The starting design was an antibody Fv that sat across strands and neighbouring loops of the Inhibitor I9 domain-containing protein from Wallemia mellicola.

Target sequence: MNAEQHERYIVVFKDSASDAEIKNYAQEVESGGGKIVHHYNPDGIMKSFAGHIPQNVYTSLSAQSGQSPIDFIEKDKEMKIQ

Starting design: VH: EVQLLESGGGLVQPGGSLRLSCAASGFTFNDYLVAWVRQAPGKGLEWVSLLLVSNNKTYYADSVKGRFTISRDNSKNTLFLQMNRLRVEDTAVYFCVRSQSRALLYLDLWGRGTLVTVSS VL: DIQMTQSPSTLSASVGDRVTMTCRASQTIYDLLAWYQQKPGKAPKLLIYQASNLQSGIPSRFSGSGSGTEFTLTISSLQPDDVATYYCQQYDQLLTFGLGTKVEIK

In silico complex, binder last:
């Protein structure tokens, strides 16, 4: 499967997360067959990256919440009118 | 359905104060990014203030920093903008806005706006 | 600060024409760009987010493209209902709007 065929997510980190930790999670996504689209911007309002994340990697990252530097993971979705 | 409704606009003299309110209906503010955007008559859009509801972090445009305060009242599902030391250049329609994303600032829901006129 | 430059300032076209307007960022914003439509006396309405994702409920004649610093909004066949001012907005660093492109029917 092409990496870009996986669902796109934004992974948001706690303010305490280090650049090294964020980079390690981005590498985990790529090692699992995903692709980083937009990397953390140090001048942004949240430490984050966006990427195409395989379902198994997403599940692994989600299971770590509360005990990792990840704050939350948001799936990209279309807004519905209704 | 899902709506934002601003109130509290009006005519005020330079140096005065005004408090805008924005009532949300059909959703709660809890996980949303919310903001105030203004538009001077006949002009473009300008971002004013941003609240990250999940952690209550606030951000302000340089033109209003130190004079405006964004806040919320969860019990009334309401966002506020306290505007102090108003200037003529603050004259604008003020829109309450929300992002459907918790992290990304594309603005899918806009209120109708409330007019603030600062004039001596 | 990221500056957003829109062109043209005003665009006049006939019903049925393909209309294209541009938005340029002063530095890369990746795909973190939204487009809005605003009709006189109304609040803006989101058309496009992430440079090319059509917002739910927006007619398919609207499309967005671009990445990095150059972005385009296209209306494939202009309708009378599309008379409006169109704004682009970056959201890579806080948010900044362009000055708008006013679309008129000639």
């Amino acid at each position: 499967m092409n990496a870009e065929q996986h669902e796109r997510y934004i992974v948001v980190f706690k303010d305490s997360a280090s650049d090294a930790e964020i980079k390690n999670y981005a590498q985990e996504v790529e090692s699992g067959g995903g692709k980083i689209v937009h990397h953390y911007n140090p001048d942004g309002i949240m430490k984050s990256f966006a990427g195409h994340i395989p379902q198994n990697v997403y599940t692994s990252l989600s299971a770590q919440s509360g005990q990792s530097p990840i704050d939350f993971i948001e799936k990209d979705k279309e807004m519905k009118i209704q | 359905e899902v709506q934002l409704l601003e109130s509290g606009g009006g005519l005020v003299q330079p140096g005065g104060s005004l408090r805008l309110s924005c009532a949300a209906s059909g959703f709660t503010f809890n996980d949303y990014l919310v903001a105030w955007v203004r538009q001077a008559p006949g002009k473009g859009l300008e971002w004013v203030s941003l609240l990250l509801v999940s952690n209550n972090k606030t951000y302000y445009a340089d033109s209003v920093k130190g004079r405006f305060t964004i806040s919320r009242d969860n019990s009334k599902n309401t966002l506020f903008l306290q505007m102090n030391r108003l200037r003529v250049e603050d004259t604008a329609v003020y829109f309450c806005v929300r992002s459907q994303s918790r992290a990304l600032l594309y603005l899918d829901l806009w209120g109708r706006g409330t007019l603030v006129t600062v004039s001596s | 600060d990221i500056q957003m430059t829109q062109s043209p300032s005003t665009l006049s076209a006939s019903v049925g024409d393909r209309v294209t307007m541009t938005c340029r960022a002063s530095q890369t914003i990746y795909d973190l760009l939204a487009w809005y439509q605003q009709k006189p006396g109304k609040a803006p309405k989101l058309l496009i987010y992430q440079a090319s994702n059509l917002q739910s409920g927006i007619p398919s004649r609207f499309s967005g493209s671009g990445s990095g610093t150059e972005f385009t909004l296209t209306i494939s066949s202009l309708q009378p209902d599309d008379v409006a001012t169109y704004y682009c907005q970056q959201y890579d660093q806080l948010l900044t709007f362009g000055l708008g492109t006013k679309v008129e029917i000639k």

All structures and changes in binding came from computational prediction, with nothing measured at the bench. Binder residues carry H: for the heavy chain or L: for the light chain, target residues have no prefix, and numbering is sequential along each chain.

A hydrophobic loop residue, target I45, was surrounded by H:L52, H:Y59, H:L105 and L:L94. CDR-H3 lay over target I10 and F72 and hydrogen-bonded to E74, while L:Y30, L:L32 and L:D92 gathered around target H38. Salt bridges joined H:K57 to target D15 and L:D31 to target R8. Each round made substitutions in the best design so far, the parent, and was compared with it.

Round 1 combined H:R102→F in CDR-H3 with L:Y30→N in CDR-L1, and predicted binding was far weaker. In the parent, the arginine lay against target F72 and its backbone hydrogen-bonded to E74, while the tyrosine rested on H38. The variant could not be placed reliably, so the damage could not be traced to either substitution. Both were dropped.

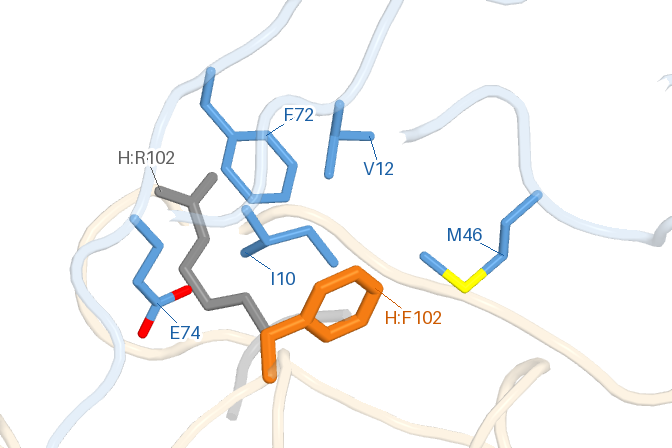
H:R102→F beside target F72 and E74, with the old side chain gray, the new one orange and target residues blue. Dashes in these pictures mark polar contacts in a single prediction; only those that persist from model to model count as bonds in the text.

Round 2 made H:L104→R and H:D108→P in CDR-H3, and predicted affinity was much higher. The leucine had touched target I10. In a shifted pose, the arginine kept that contact and added a hydrogen bond to H38 and a salt bridge to D76, despite lying near the positive R8. Its long stem and charged tip plausibly suited a hydrophobic spot with an acidic rim. H:108 had no lasting target contact before or after, but proline may have shaped the loop, so the credit belonged to the pair. This became the parent.

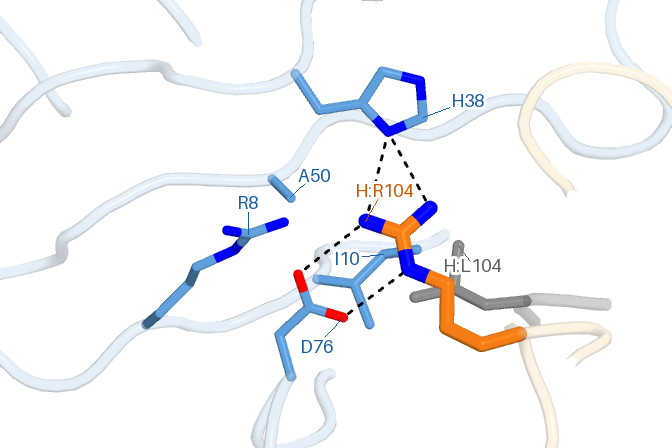
H:L104→R among target R8, I10, H38 and D76.

With H:R102→V and H:R104→M in round 3, the modelled interface deteriorated sharply. Arginines that had engaged target F72, E74, I10, H38 and D76 gave way to neutral side chains, and no trustworthy pose emerged. Losing positive charge beside an acidic stretch was a possible cause. The parent was kept.

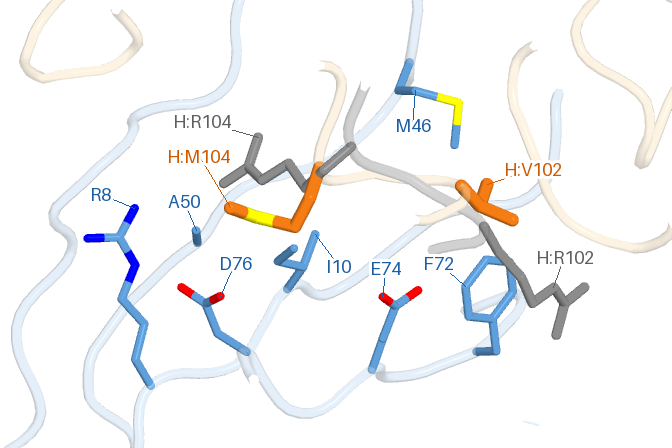
H:R102→V and H:R104→M with target I10, F72, E74 and D76.

Round 4 paired H:R104→K with L:D92→N in CDR-L3 and gave weaker predicted binding. Lysine kept the charge but left target I10 and H38, forming a salt bridge to E74 and contacting D76 and the K75 backbone. The asparagine lost the aspartate's hydrogen bond to H38 and only grazed N41 and G44, and the H:R102 backbone let go of E74. Charge alone at H:104 may not have sufficed, though the light-chain substitution clouded that reading. Neither was retained.

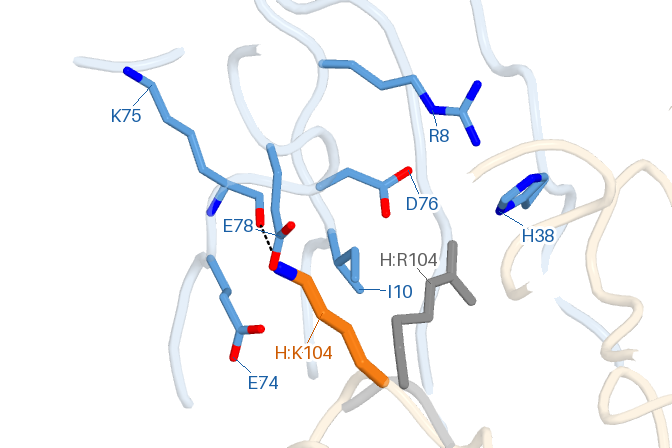
H:R104→K near target I10, H38, E74, K75 and D76.

In round 5, L:Y30→N and L:L32→V in CDR-L1 lowered predicted affinity. Both original residues had leaned on target H38. The asparagine still did so and added a hydrogen bond, but the shorter valine scarcely reached H38 or R8. The new polar contact apparently failed to repay the thinner cover around the histidine, and the parent stayed.

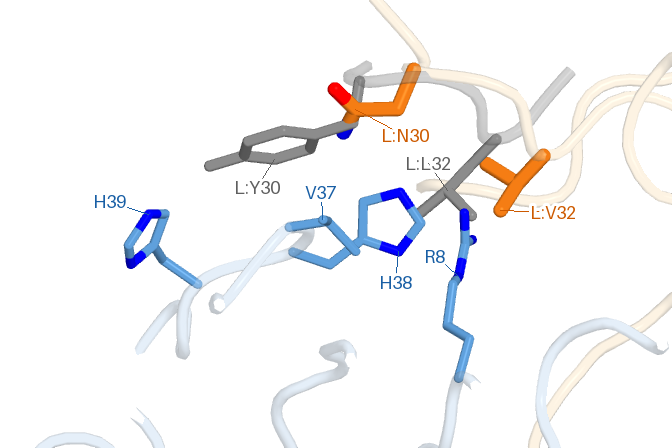
L:Y30→N and L:L32→V beside target R8, V37, H38 and H39.

Round 6 introduced H:R102→M and H:R104→K, a pair expected to reduce affinity greatly. No dependable pose showed what became of the arginines' contacts around target F72 and D76, and the variant was discarded. Lysine at H:104 had been compatible with a defined pose in round 4, which cast suspicion on the loss of H:R102 without isolating it.

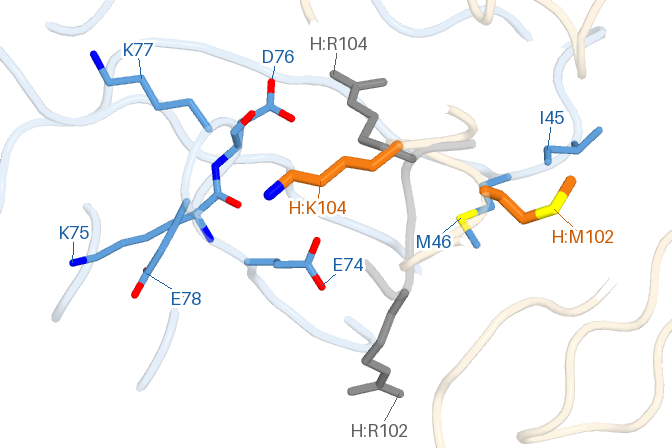
H:R102→M and H:R104→K, laid onto the parent's pose, with target M46, E74 and D76.

Round 7 tried H:R98→K at the base of CDR-H3 and L:Y49→W in the framework, leaving predicted affinity about the same. H:98 made no persistent contact with either side chain. L:Y49 had bonded to the target E78 backbone at the start but was disengaged in this parent, and tryptophan merely brushed D76. Both positions seemed peripheral, and neither substitution was kept.

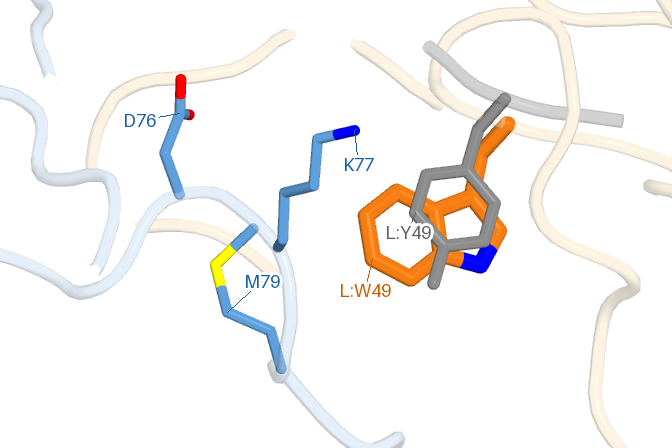
L:Y49→W near target D76, K77 and M79.

After H:Q100→V and H:R104→S in round 8, the modelled interface deteriorated. The valine reached target M79, where glutamine had held no regular contact, and H:V2 and L:Q50 also gained contacts. Serine, however, only skimmed I10 and E74, giving up the arginine's bonds to H38 and D76, and the H:R102 backbone bond to E74 disappeared. Gains at the edge seemingly could not offset losses at the centre, so the parent stood.

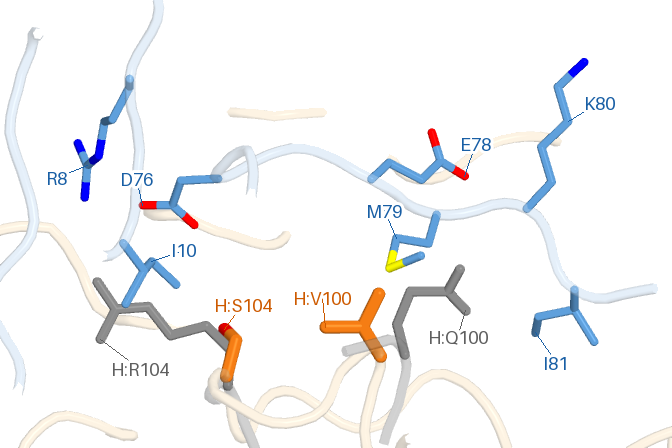
H:Q100→V and H:R104→S with target I10, D76, M79 and I81.

Round 9 coupled H:R104→S with H:Y106→I, and predicted binding was weaker. The small serine made only faint contact with target E74, and H:106 had no stable partner on the target as either residue. L:Q50 picked up a hydrogen bond to D76. Together with round 8, this suggested that H:104 needed reach and charge that serine lacked. The pair was set aside.

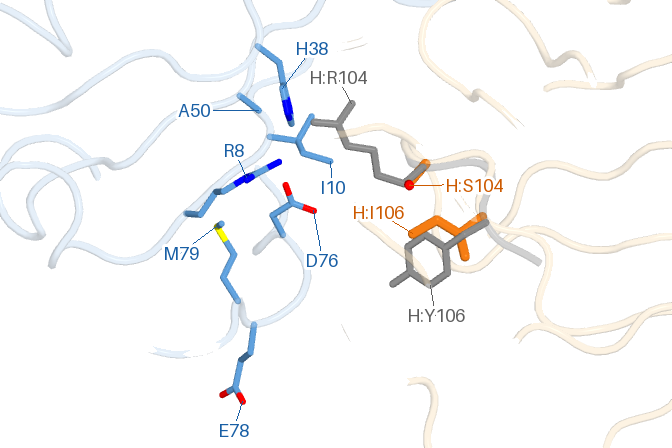
H:R104→S and H:Y106→I near target I10, H38, D76 and E78.

Round 10 made a single substitution, H:S54→F in CDR-H2, and predicted affinity was higher. The serine had not engaged the target consistently, whereas the phenyl ring settled against V12, M46 and F72. Covering this hydrophobic patch, where a target loop met the strands, was the likely source of the gain. The variant became the parent.

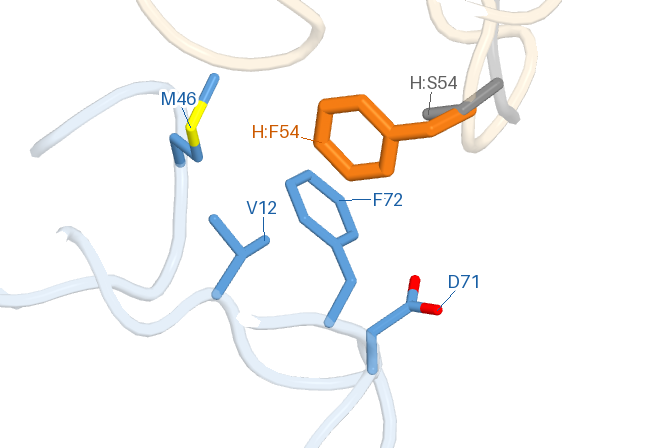
H:S54→F beside target V12, M46, D71 and F72.

In round 11, L:L94→F in CDR-L3 left predicted binding essentially unchanged. Leucine and phenylalanine both rested against target I45, and the larger ring found no further partner. Either hydrophobic side chain appeared adequate here, and the parent kept its leucine.

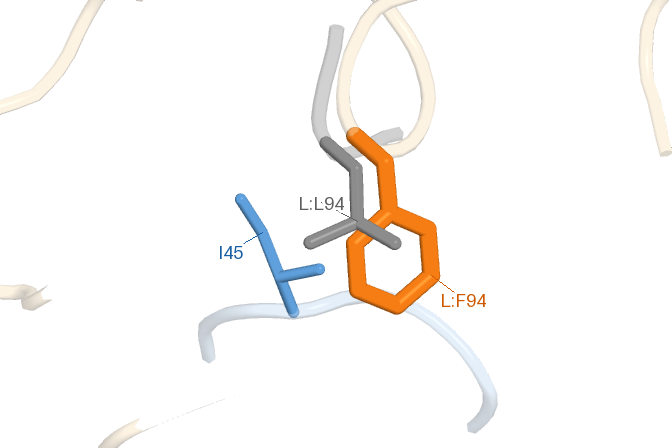
L:L94→F next to target I45.

Round 12 brought H:S101→N and H:A103→L into CDR-H3, and the modelled interface deteriorated badly. Asparagine lost the serine's hydrogen bond to target E74. Leucine extended the alanine's contacts with I10 and F72 to V12, M46 and E74, but H:F54 came off V12, and H:R102 traded its backbone bond to E74 for a salt bridge. Despite the added contacts, the bulkier residues may have disturbed a closely fitted loop. Neither was carried forward.

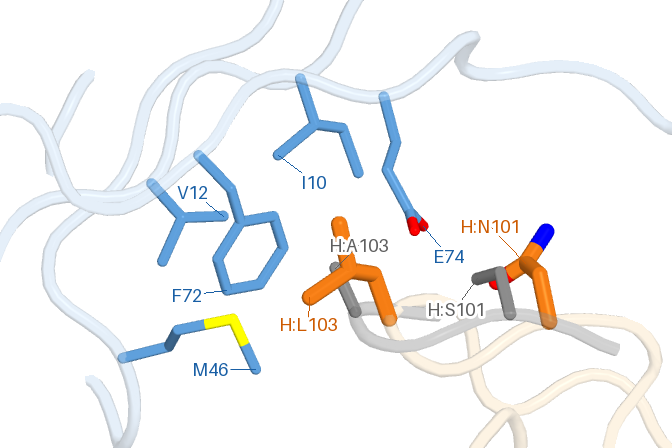
H:S101→N and H:A103→L among target I10, V12, M46, F72 and E74.

With H:Y59→F in CDR-H2 and L:Q93→G in CDR-L3, round 13 showed little change in predicted affinity. Both old residues had hydrogen-bonded to the target I45 backbone. Phenylalanine kept only the nonpolar contact with I45, and glycine hardly met G44. Elsewhere H:L50 reached I45, H:R102 released E74, and H:R104 moved from I10 and R8 toward E74 and K77. The lost bonds were either dispensable or balanced by this rearrangement, and the parent remained.

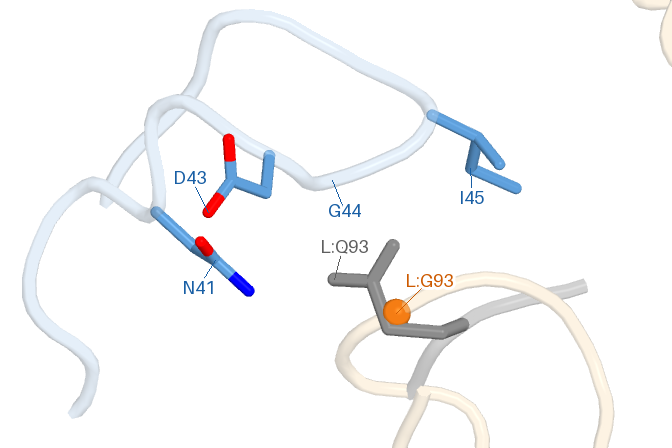
L:Q93→G beside target N41, D43, G44 and I45.

Round 14 tested L:Y30→S and L:L32→W, and the modelled interface was about as good as before. Both positions still touched target H38, with tryptophan also reaching I10. The pose shifted, bringing L:D92 to N41 and the I45 backbone but taking H:F54 off V12. Compared with round 5, a larger L:32 may have compensated for a smaller L:30. The substitutions were not adopted.

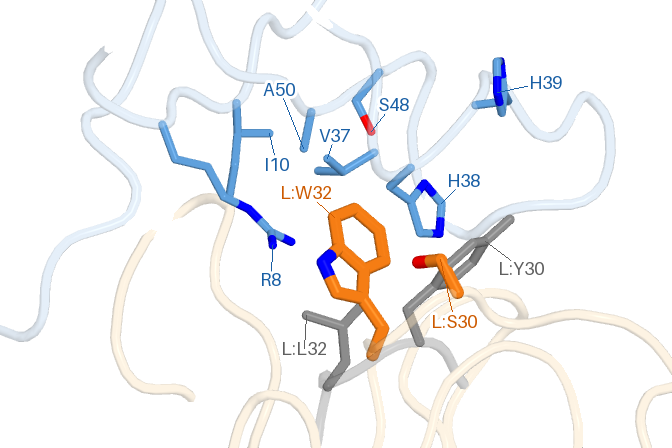
L:Y30→S and L:L32→W around target I10, V37, H38 and H39.

Round 15 took H:Y59→F alone, and predicted binding held level. The ring stayed against target I45 while the hydrogen bond to its backbone vanished, implying that the hydroxyl contributed little. Tyrosine remained in the parent.

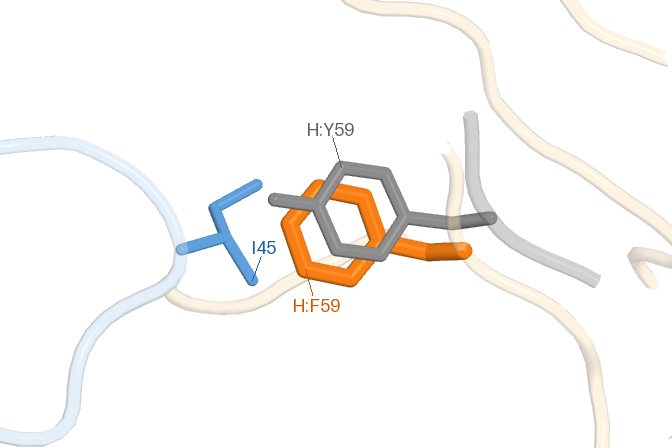
H:Y59→F next to target I45.

Round 16 joined L:L94→F with L:L95→Y in CDR-L3, a combination expected to enhance affinity. L:94 stayed on target I45, and L:95 had no sustained contact as leucine or tyrosine. The pose shifted, however: H:L50 and H:L105 closed on I45 and H:R104 met K77, while the contacts of H:F54 with V12 and the H:R102 backbone with E74 lapsed, as did the packing of H:Y59 on I45. Since L:L94→F alone had been neutral, the tyrosine probably acted indirectly, by itself or with the phenylalanine, to reseat the loops. Both entered the parent.

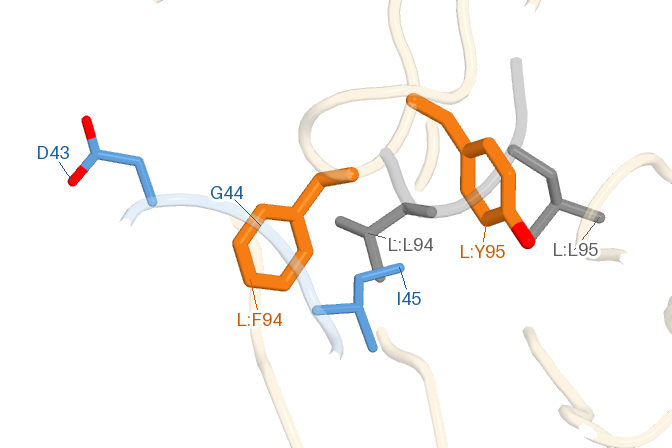
L:L94→F and L:L95→Y near target D43, G44 and I45.

In round 17, H:L105→P and L:F94→W made predicted affinity much lower. Both new residues still touched target I45, but proline lost the leucine's contact with M46. L:L32 also left H38, and the hydrogen bonds from L:D92 to N41 and H:Y59 to I45 broke, although CDR-H3 gained contacts with E74. A constrained backbone, an oversized ring or both could have upset the fit. The parent was retained.

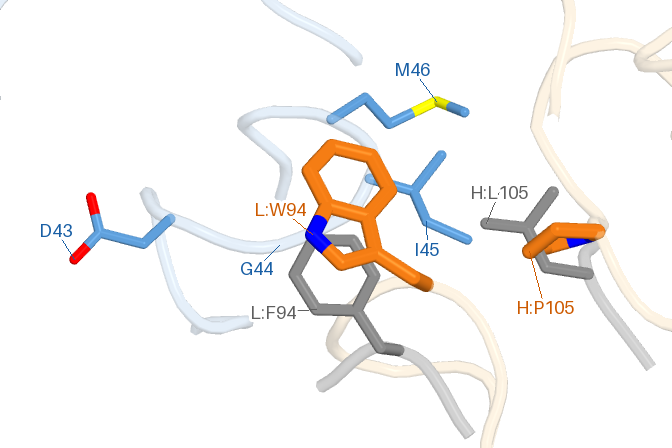
H:L105→P and L:F94→W beside target G44, I45 and M46.

The best design overall was that of round 16, carrying H:S54→F, H:L104→R, H:D108→P, L:L94→F and L:L95→Y. Its predicted binding was far stronger than that of the starting design, and its interface was modelled with confidence.

Final design: VH: EVQLLESGGGLVQPGGSLRLSCAASGFTFNDYLVAWVRQAPGKGLEWVSLLLVFNNKTYYADSVKGRFTISRDNSKNTLFLQMNRLRVEDTAVYFCVRSQSRARLYLPLWGRGTLVTVSS VL: DIQMTQSPSTLSASVGDRVTMTCRASQTIYDLLAWYQQKPGKAPKLLIYQASNLQSGIPSRFSGSGSGTEFTLTISSLQPDDVATYYCQQYDQFYTFGLGTKVEIK

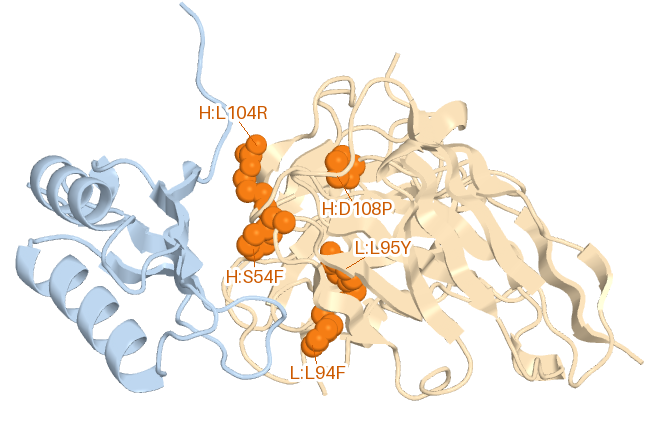
The whole final complex, with the target pale blue, the binder pale orange and side chains that differ from the start as orange spheres.

For this target, the predictions favored hydrophobic cover bordered by complementary charges. Target I45 was enclosed by H:L33, H:L50, H:L52, H:L105 and L:F94, and an aromatic ring at H:54, over M46 and F72, gave the only gain traced to a single substitution. Arginine was preferred at H:104, near the target's acidic stretch, although its salt-bridge partner varied with the pose and ended as E78. Beside it, the favored loop kept a small H:S101 bonded to E74, H:R102 on F72 and a compact H:A103 on I10 and F72. At the rim, H:K57 and L:D31 paired with target D15 and R8, L:Y30 and L:L32 covered H38, and L:D92 and L:Q93 bonded to N41. H:P108 and L:Y95 accompanied gains without engaging the target directly.

The predictions tolerated losing the H:Y59 hydroxyl. They disfavored replacing H:R102 or H:R104, enlarging H:101 and H:103 together, shrinking both L:30 and L:32, and combining proline at H:105 with tryptophan at L:94, though each of these cautions rested on paired substitutions.